# Substitutions in a minibinder against shikimate kinase

Our target is shikimate kinase from an unclassified Candidatus Saccharibacteria.

Target sequence: MLVFISGSINSGKTTTSRVLAKRLNAAYVNVDDLNDTIPDFNLATDLDKSMDLAIATINKHTAKGKDVVANYVIREKDWKRFNDEIIASPQFIITLAPRIQIAQSQRGDRVLSDWEKSRIQYHYDTGIASPSFGSIIDNSDLTVDETVEKILSIISE

Starting minibinder: SLKALIENQMPILVDEIKKTKDPEIKALEIKVLLEVVEYLTKRLAEIEGASEEEKEKEEDEIDENVHEVFDQLWVKMQKIKKRKAQ

Predicted structure:
């Protein structure tokens, strides 16, 4: 089984994914962390290498008999690759989509810059927070644990 | 759109670079901006001779790829900020 957690930046997907992976005794894959392992990585030209490594890592865990929880900002092109290239079955894509005011709100002592807010606005304007695939959870008023319980309910159906 | 990326999103990043005080974060922002400019220059030259329908499709792909790069930049910036706050 693969559970892939998506959502805009600042949606809580990393925290939710870690708690979920622990609850499922699953391998945890943070796709953003895999990019740090690619030597001489040029972000503009090497995005495919990033996704190649993510898919290979997920499939390696599946070959060892592990369920996988992964997180990334998933685009339609990524979802198409997962359908073709991921071995794990079933596959669940779950998008955390808080109200935009929550996603753009200050976290701790740090105020988001105009550029950071523009990134979040782009995610909501273009449907990354409202994809046509998978399931969508509005976690605006949910704790991490409540969000994980909703995910567990979805994947047990 | 690619036009909105060039006319709106890229100037916002340039303005962010000007405001950035941390030299490690500033260097990363500049590096990624230059990588994006080089990518755009190369890809737009490659599709110059294509049909209008093909250009539109390729421009949408280019636009999406650059936005993904900008999201990756944000992730890297947060990792640096978190490391330095510890």
């Amino acid at each position: 089984m693969l559970v892939f957690i998506s959502g805009s930046i600042n949606s809580g997907k990393t925290t939710t994914s870690r708690v979920l992976a622990k609850r499922l005794n699953a391998a945890y894959v943070n796709v953003d962390d895999l990019n740090d392992t690619i030597p001489d990585f040029n972000l503009a030209t090497d995005l495919d290498k990033s996704m190649d490594l993510a898919i290979a890592t997920i499939n390696k865990h599946t070959a060892k008999g592990k369920d996988v929880v992964a997180n990334y900002v998933i685009r339609e092109k990524d979802w198409k690759r997962f359908n073709d290239e991921i071995i794990a079955s079933p596959q669940f894509i779950i998008t955390l989509a808080p109200r935009i005011q929550i996603a753009q709100s200050q976290r701790g002592d740090r105020v988001l810059s105009d550029w950071e807010k523009s990134r979040i606005q782009y995610h909501y304007d273009t449907g990354i927070a409202s994809p046509s695939f998978g399931s969508i959870i509005d976690n605006s008023d949910l704790t991490v644990d409540e969000t994980v319980e909703k995910i567990l309910s979805i994947i047990s159906e | 759109s690619l036009k909105a990326l060039i006319e709106n999103q890229m100037p916002i990043l340039v303005d962010e670079i000007k405001k950035t005080k941390d030299p490690e974060i500033k260097a990363l922002e500049i590096k990624v901006l230059l990588e994006v400019v080089e990518y755009l220059t190369k890809r737009l030259a490659e599709i110059e001779g294509a049909s209008e329908e093909e250009k539109e499709k390729e421009e949408d792909e280019i636009d999406e790829n650059v936005h993904e790069v900008f999201d990756q930049l944000w992730v890297k910036m947060q990792k640096i900020k978190k490391r330095k706050a510890q």

Every structure and every effect on binding described here is computed, not measured.

## p.Val36Leu + p.Asp71Val

We begin with p.Val36Leu + p.Asp71Val, and predicted affinity is lower than for the starting design. In binder helix 3, Asp71 forms salt bridges with target Arg75 and Arg119 and a hydrogen bond to His123. Valine keeps only the packing against His123. Binder position 36, in helix 2, just grazes target Ala44 with either side chain, so the missing carboxylate is the likelier cause.

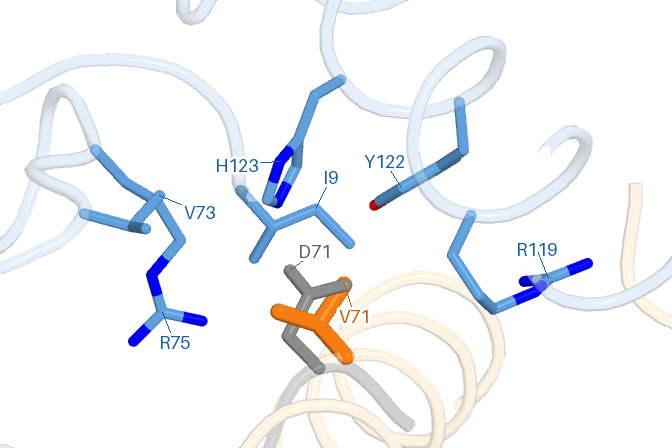
Close-up of p.Asp71Val with target Arg75, Arg119 and His123, showing the old side chain in gray, the new one in orange and target residues in blue. Dashes in these pictures mark polar contacts in a single prediction; the text counts only contacts that most of the models share.

## p.Asp71Tyr + p.Leu73Val

With p.Asp71Tyr + p.Leu73Val, predicted affinity is lower. The binder's new tyrosine finds plenty to touch: target Ile9, Val73, His123 and Asp32, with a hydrogen bond to the last. But it has no charge to offer the arginines. Meanwhile, shortening binder Leu73, also in helix 3, takes it off target Trp115. Either loss could outweigh the new contacts.

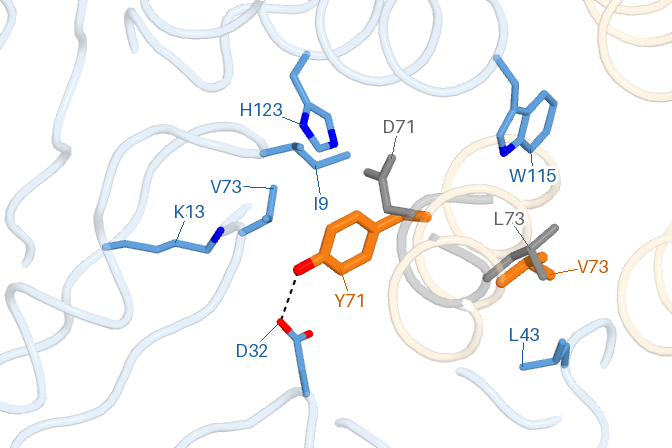
Close-up of p.Asp71Tyr + p.Leu73Val with target Ile9, Asp32, Val73, Trp115 and His123.

## p.Glu35Gln + p.Phe70Leu

Next comes p.Glu35Gln + p.Phe70Leu, which leaves predicted affinity about the same. At binder position 35, in helix 2, glutamine still rests against target Asn42 but gives up the hydrogen bond to the Leu43 backbone. In helix 3, leucine meets target Trp115 and Arg119 just as phenylalanine does. That bond and that ring both look dispensable, unless their effects cancel. We keep the starting design.

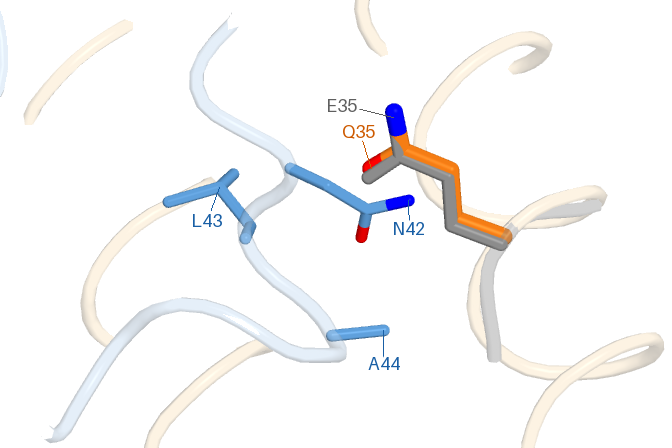
Close-up of p.Glu35Gln with target Asn42, Leu43 and Ala44.

## p.Leu13Ile + p.Leu73Trp

Predicted affinity is lower for p.Leu13Ile + p.Leu73Trp. These binder positions, in helices 1 and 3, both lie against target Trp115 before and after, so their own contacts do not explain the result. Elsewhere, hydrogen bonds disappear from binder Gln9 to target Arg119 and from binder Lys79 to the target's Asp32 backbone. Perhaps the new shapes seat the helices a little differently.

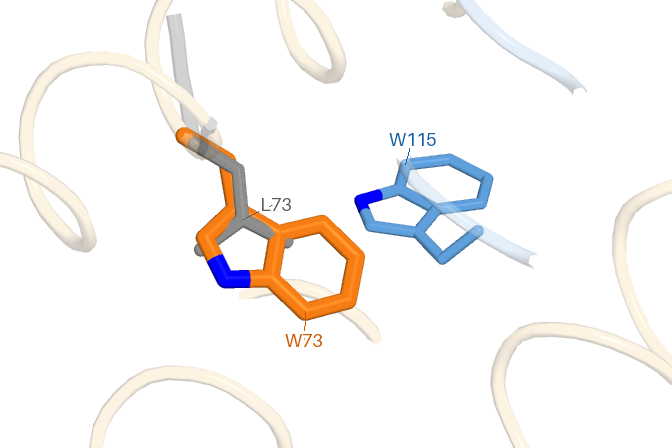
Close-up of p.Leu73Trp with target Trp115.

## p.Lys31Arg + p.Glu64Leu

For p.Lys31Arg + p.Glu64Leu, predicted affinity is essentially unchanged. Binder Lys31, in helix 2, only brushes target Phe41, and arginine finds no lasting partner. In helix 3, replacing Glu64 with leucine trades packing against target Arg75 for a glancing contact with Tyr122. Binder Glu68 gains a salt bridge to that arginine, which may compensate. The starting design remains the running best.

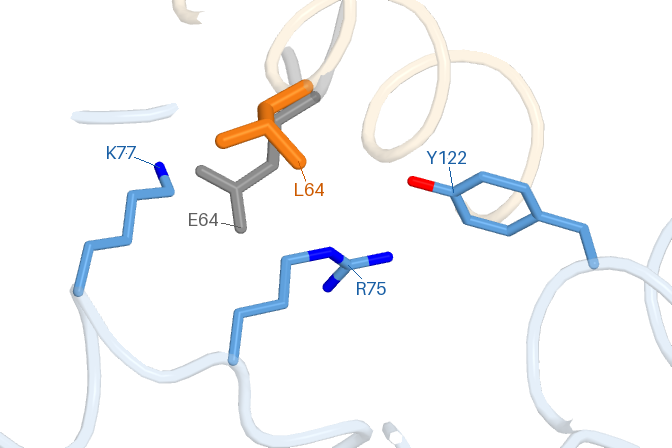
Close-up of p.Glu64Leu with target Arg75, Lys77 and Tyr122.

## p.His67Arg + p.Glu68His

Now take p.His67Arg + p.Glu68His, where predicted affinity is much lower. These are neighbours in binder helix 3. His67 lies against target Arg119 and Tyr122 and hydrogen-bonds to the arginine. Its replacement bonds to Tyr122 instead, holding Arg119 only through the backbone. At position 68, histidine keeps the hydrogen bond to target Tyr72 and adds one to Arg75, but loses the salt bridge to Lys77. Together they remove an acid and add a base beside a basic surface, a plausible source of the penalty.

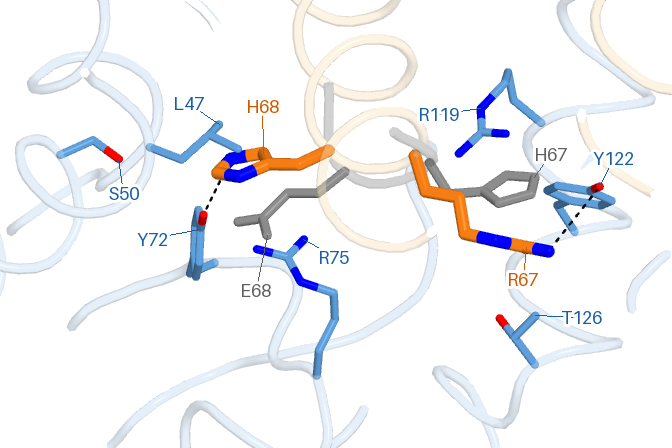
Close-up of p.His67Arg + p.Glu68His with target Leu47, Tyr72, Arg75, Arg119 and Tyr122.

## p.Val32Phe + p.Lys79Tyr

The variant p.Val32Phe + p.Lys79Tyr has lower predicted affinity. Binder Val32, in helix 2, sits against target Leu43. Binder Lys79, late in helix 3, pairs with target Asp33 and Asp36 and hydrogen-bonds to the Asp32 backbone. Neither aromatic replacement holds a contact with the target. We lose a hydrophobic fit and a charge match together, and cannot divide the cost between them.

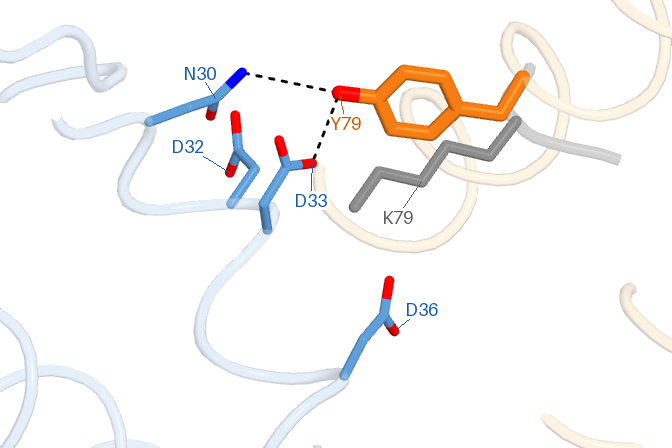
Close-up of p.Lys79Tyr with target Asp32, Asp33 and Asp36.

## p.Glu68Tyr + p.Val75Ala

When we make p.Glu68Tyr + p.Val75Ala, predicted affinity is lower. At binder position 68, tyrosine lies against target Leu47, Tyr72 and Arg75, but without glutamate's hydrogen bond to Tyr72 or salt bridge to Lys77. Further along helix 3, trimming binder Val75 to alanine ends its contact with target Asp32. The ring's packing apparently cannot cover these combined losses.

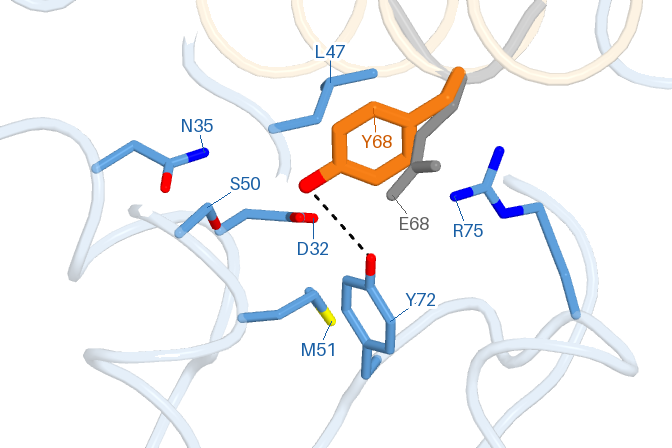
Close-up of p.Glu68Tyr with target Leu47, Tyr72 and Arg75.

## p.Leu13Met + p.Asp71Leu

Predicted affinity comes out lower with p.Leu13Met + p.Asp71Leu. Binder Met13 preserves the contact with target Trp115. Binder Leu71 nestles against target Ile9, Val73 and His123, but cannot pair with Arg75 or Arg119. Valine, tyrosine and leucine at position 71 have now all accompanied a decline. Each came with another substitution, yet the pattern suggests this site needs its negative charge.

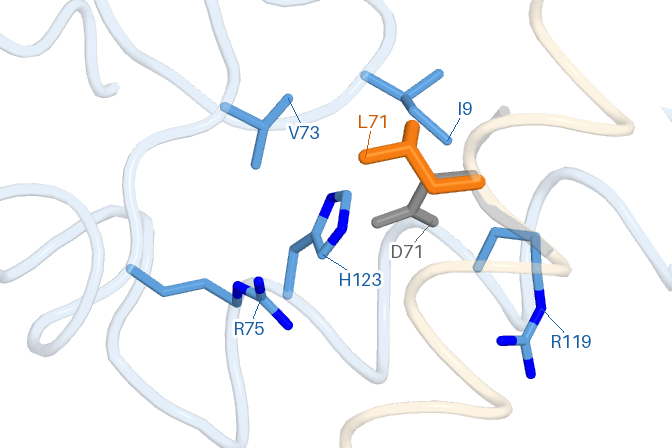
Close-up of p.Asp71Leu with target Ile9, Val73, Arg75, Arg119 and His123.

## p.Ile12Val + p.Glu64Asn

Moving to p.Ile12Val + p.Glu64Asn, we find lower predicted affinity. In binder helix 1, the smaller valine stays on target Trp115 but exchanges Ser118 for Asp114. Binder Asn64 leaves target Arg75 and only skims Tyr122. Leucine did much the same with no net cost, which casts some suspicion on Val12. However, binder Glu68 gains no salt bridge this time, so the cause stays open.

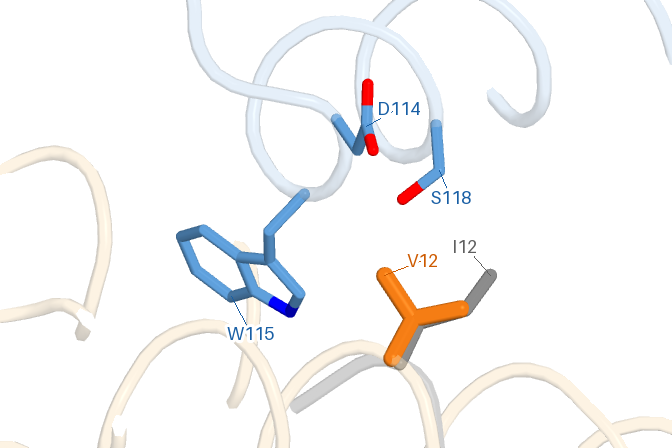
Close-up of p.Ile12Val with target Asp114, Trp115 and Ser118.

## p.Val69Thr + p.Gln72Asn

With p.Val69Thr + p.Gln72Asn, predicted affinity is higher. Both sit in binder helix 3. Threonine has nearly valine's shape and stays against target Leu43 and Ala44, while its hydroxyl allows a hydrogen bond to the Leu43 backbone. It lets go of target Leu47, which the shorter Asn72 now touches while keeping glutamine's hydrogen bonds to target Asn35 and Tyr72. Binder Lys76 also gains a bond to that asparagine.

Adding polar bonds while preserving packing probably helps, though we cannot credit either substitution alone. This pair becomes the running best.

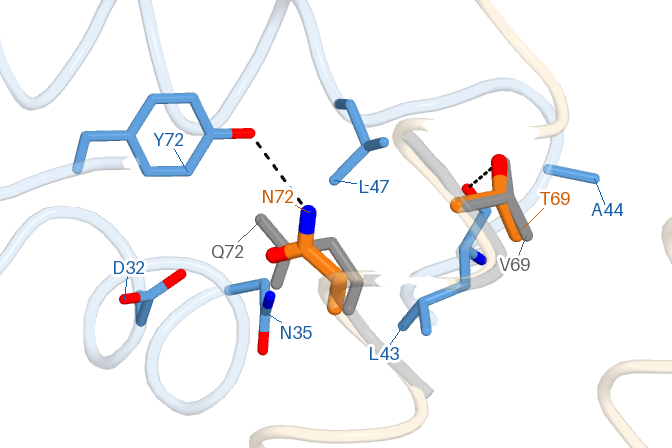
Close-up of p.Val69Thr + p.Gln72Asn with target Asn35, Leu43, Ala44, Leu47 and Tyr72.

## p.Leu13Phe + p.Asn65Gln

On that background, p.Leu13Phe + p.Asn65Gln gives higher predicted affinity. Binder Phe13 offers target Trp115 an aromatic partner, which leucine, isoleucine and methionine cannot. In helix 3, lengthening binder Asn65 to glutamine moves its hydrogen bond from target Lys77 to the Ala44 backbone. Binder Glu64 now rests against that lysine, while binder Gln9 loses its bond to target Arg119. The ring, the backbone bond or both may be responsible. We carry both substitutions into the running best.

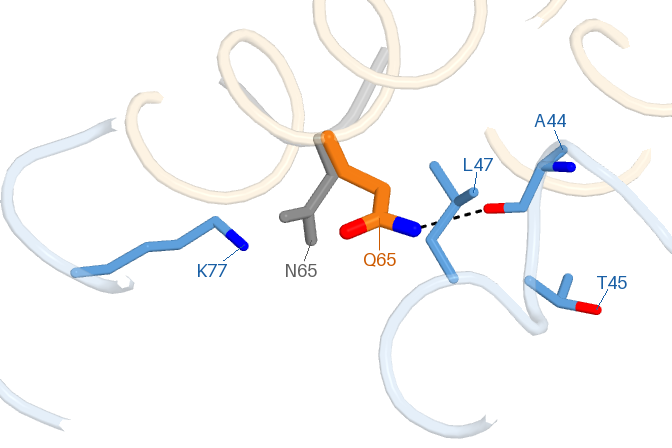
Close-up of p.Asn65Gln with target Ala44, Thr45, Leu47 and Lys77.

## p.Lys31Phe + p.Trp74Phe

Against this running best, predicted affinity is far lower for p.Lys31Phe + p.Trp74Phe. Binder Trp74, in helix 3, fits among target Ile9, Trp115 and Glu116 and hydrogen-bonds to the glutamate. Phenylalanine keeps those neighbours and adds Arg119, but lacks the indole NH needed for that bond.

Binder Phe31 settles against target Asn42, and helix 2 contacts rearrange, with binder Tyr39 leaving target Ala44 and Thr45. The lost indole is a strong suspect, but this disturbance may contribute too.

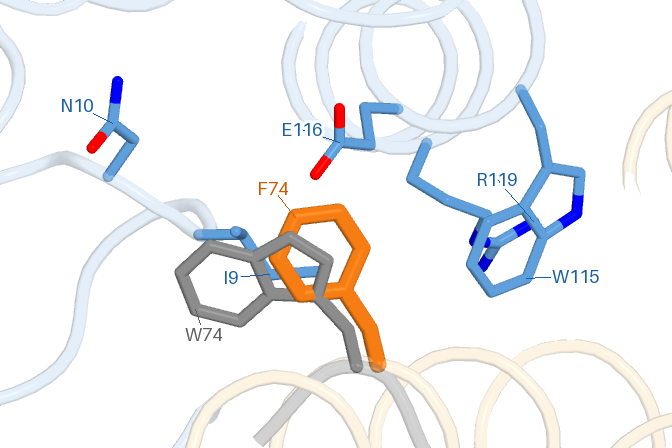
Close-up of p.Trp74Phe with target Ile9, Trp115, Glu116 and Arg119.

## p.Glu16Leu + p.Glu35Lys

For p.Glu16Leu + p.Glu35Lys, predicted affinity is lower than for the running best. In binder helix 1, Leu16 stays against target Trp115 but cannot make glutamate's hydrogen bond to Ser113. Binder Lys35 abandons target Asn42 and the Leu43 backbone, merely grazing Phe41, and binder Val32 slips off Leu43. Glutamine at position 35 lost the backbone bond without a net penalty, so the wider loss of packing or the Ser113 bond seems a better explanation.

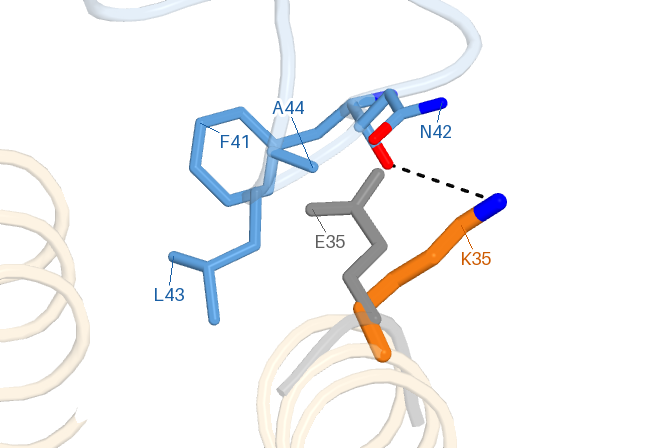
Close-up of p.Glu35Lys with target Phe41, Asn42, Leu43 and Ala44.

## p.Glu68Arg + p.Phe70Lys

The pair p.Glu68Arg + p.Phe70Lys leaves predicted affinity much lower. Binder Arg68 does form a salt bridge with target Asp78, whose charge was unfavorable for glutamate. But it gives up target Tyr72 and Lys77 and brings positive charge close to Arg75. Binder Lys70 leaves target Trp115 and puts another positive charge beside Arg119. Repulsion and lost contacts probably overwhelm the new bridge.

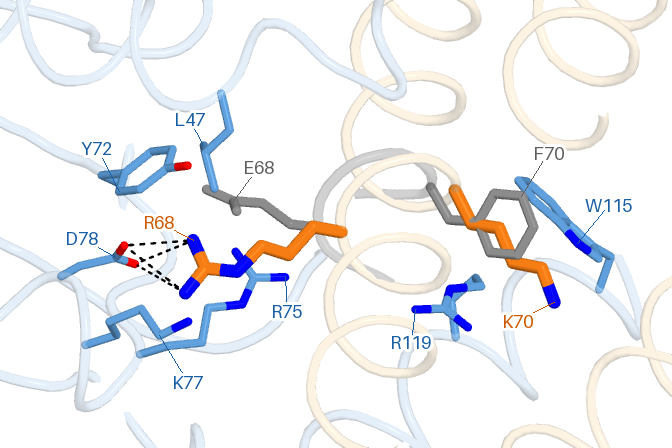
Close-up of p.Glu68Arg + p.Phe70Lys with target Tyr72, Arg75, Lys77, Asp78, Trp115 and Arg119.

## The resulting design

The best design overall carries p.Leu13Phe + p.Asn65Gln + p.Val69Thr + p.Gln72Asn. Its predicted affinity is much higher than that of the starting design, and its interface is modelled with confidence.

Final sequence: SLKALIENQMPIFVDEIKKTKDPEIKALEIKVLLEVVEYLTKRLAEIEGASEEEKEKEEDEIDEQVHETFDNLWVKMQKIKKRKAQ

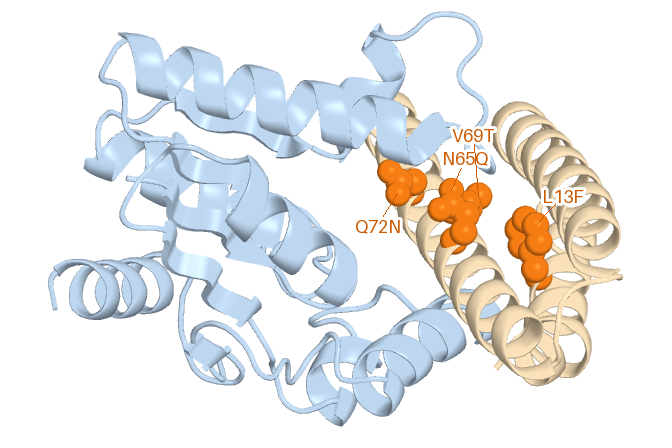
The whole final complex, with the target in pale blue, the binder in pale orange and the side chains that differ from the start as orange spheres.

## What this target wants from a binder

So what do the predictions favor? Every variant changes a pair of residues, so preferences at single positions are inferences.

First, they favor matched charges along binder helix 3. Keep Asp71 between target Arg75 and Arg119, Glu68 beside target Tyr72 and Lys77, and His67 against target Arg119. Further along, binder Lys76 and Lys79 suit the acidic patch at target Asp33 and Asp36.

Second, they favor hydrophobic cover for target Trp115, supplied by binder Ile12, Phe13, Phe70, Leu73 and Met77, with leucine apparently tolerated at position 70. At this patch, binder Trp74 and Glu16 combine packing with hydrogen bonds to target Glu116 and Ser113, respectively.

Third, they favor neutral polar side chains around the target's Leu43 loop. Binder Gln65 and Thr69 bond to its backbone, and binder Asn72 reaches target Asn35 and Tyr72. Binder Val32 adds a compact contact with Leu43.

The predictions argue against positive charge at binder positions 67, 68 and 70, against shrinking Trp74, and against trading a matched charge for extra nonpolar bulk.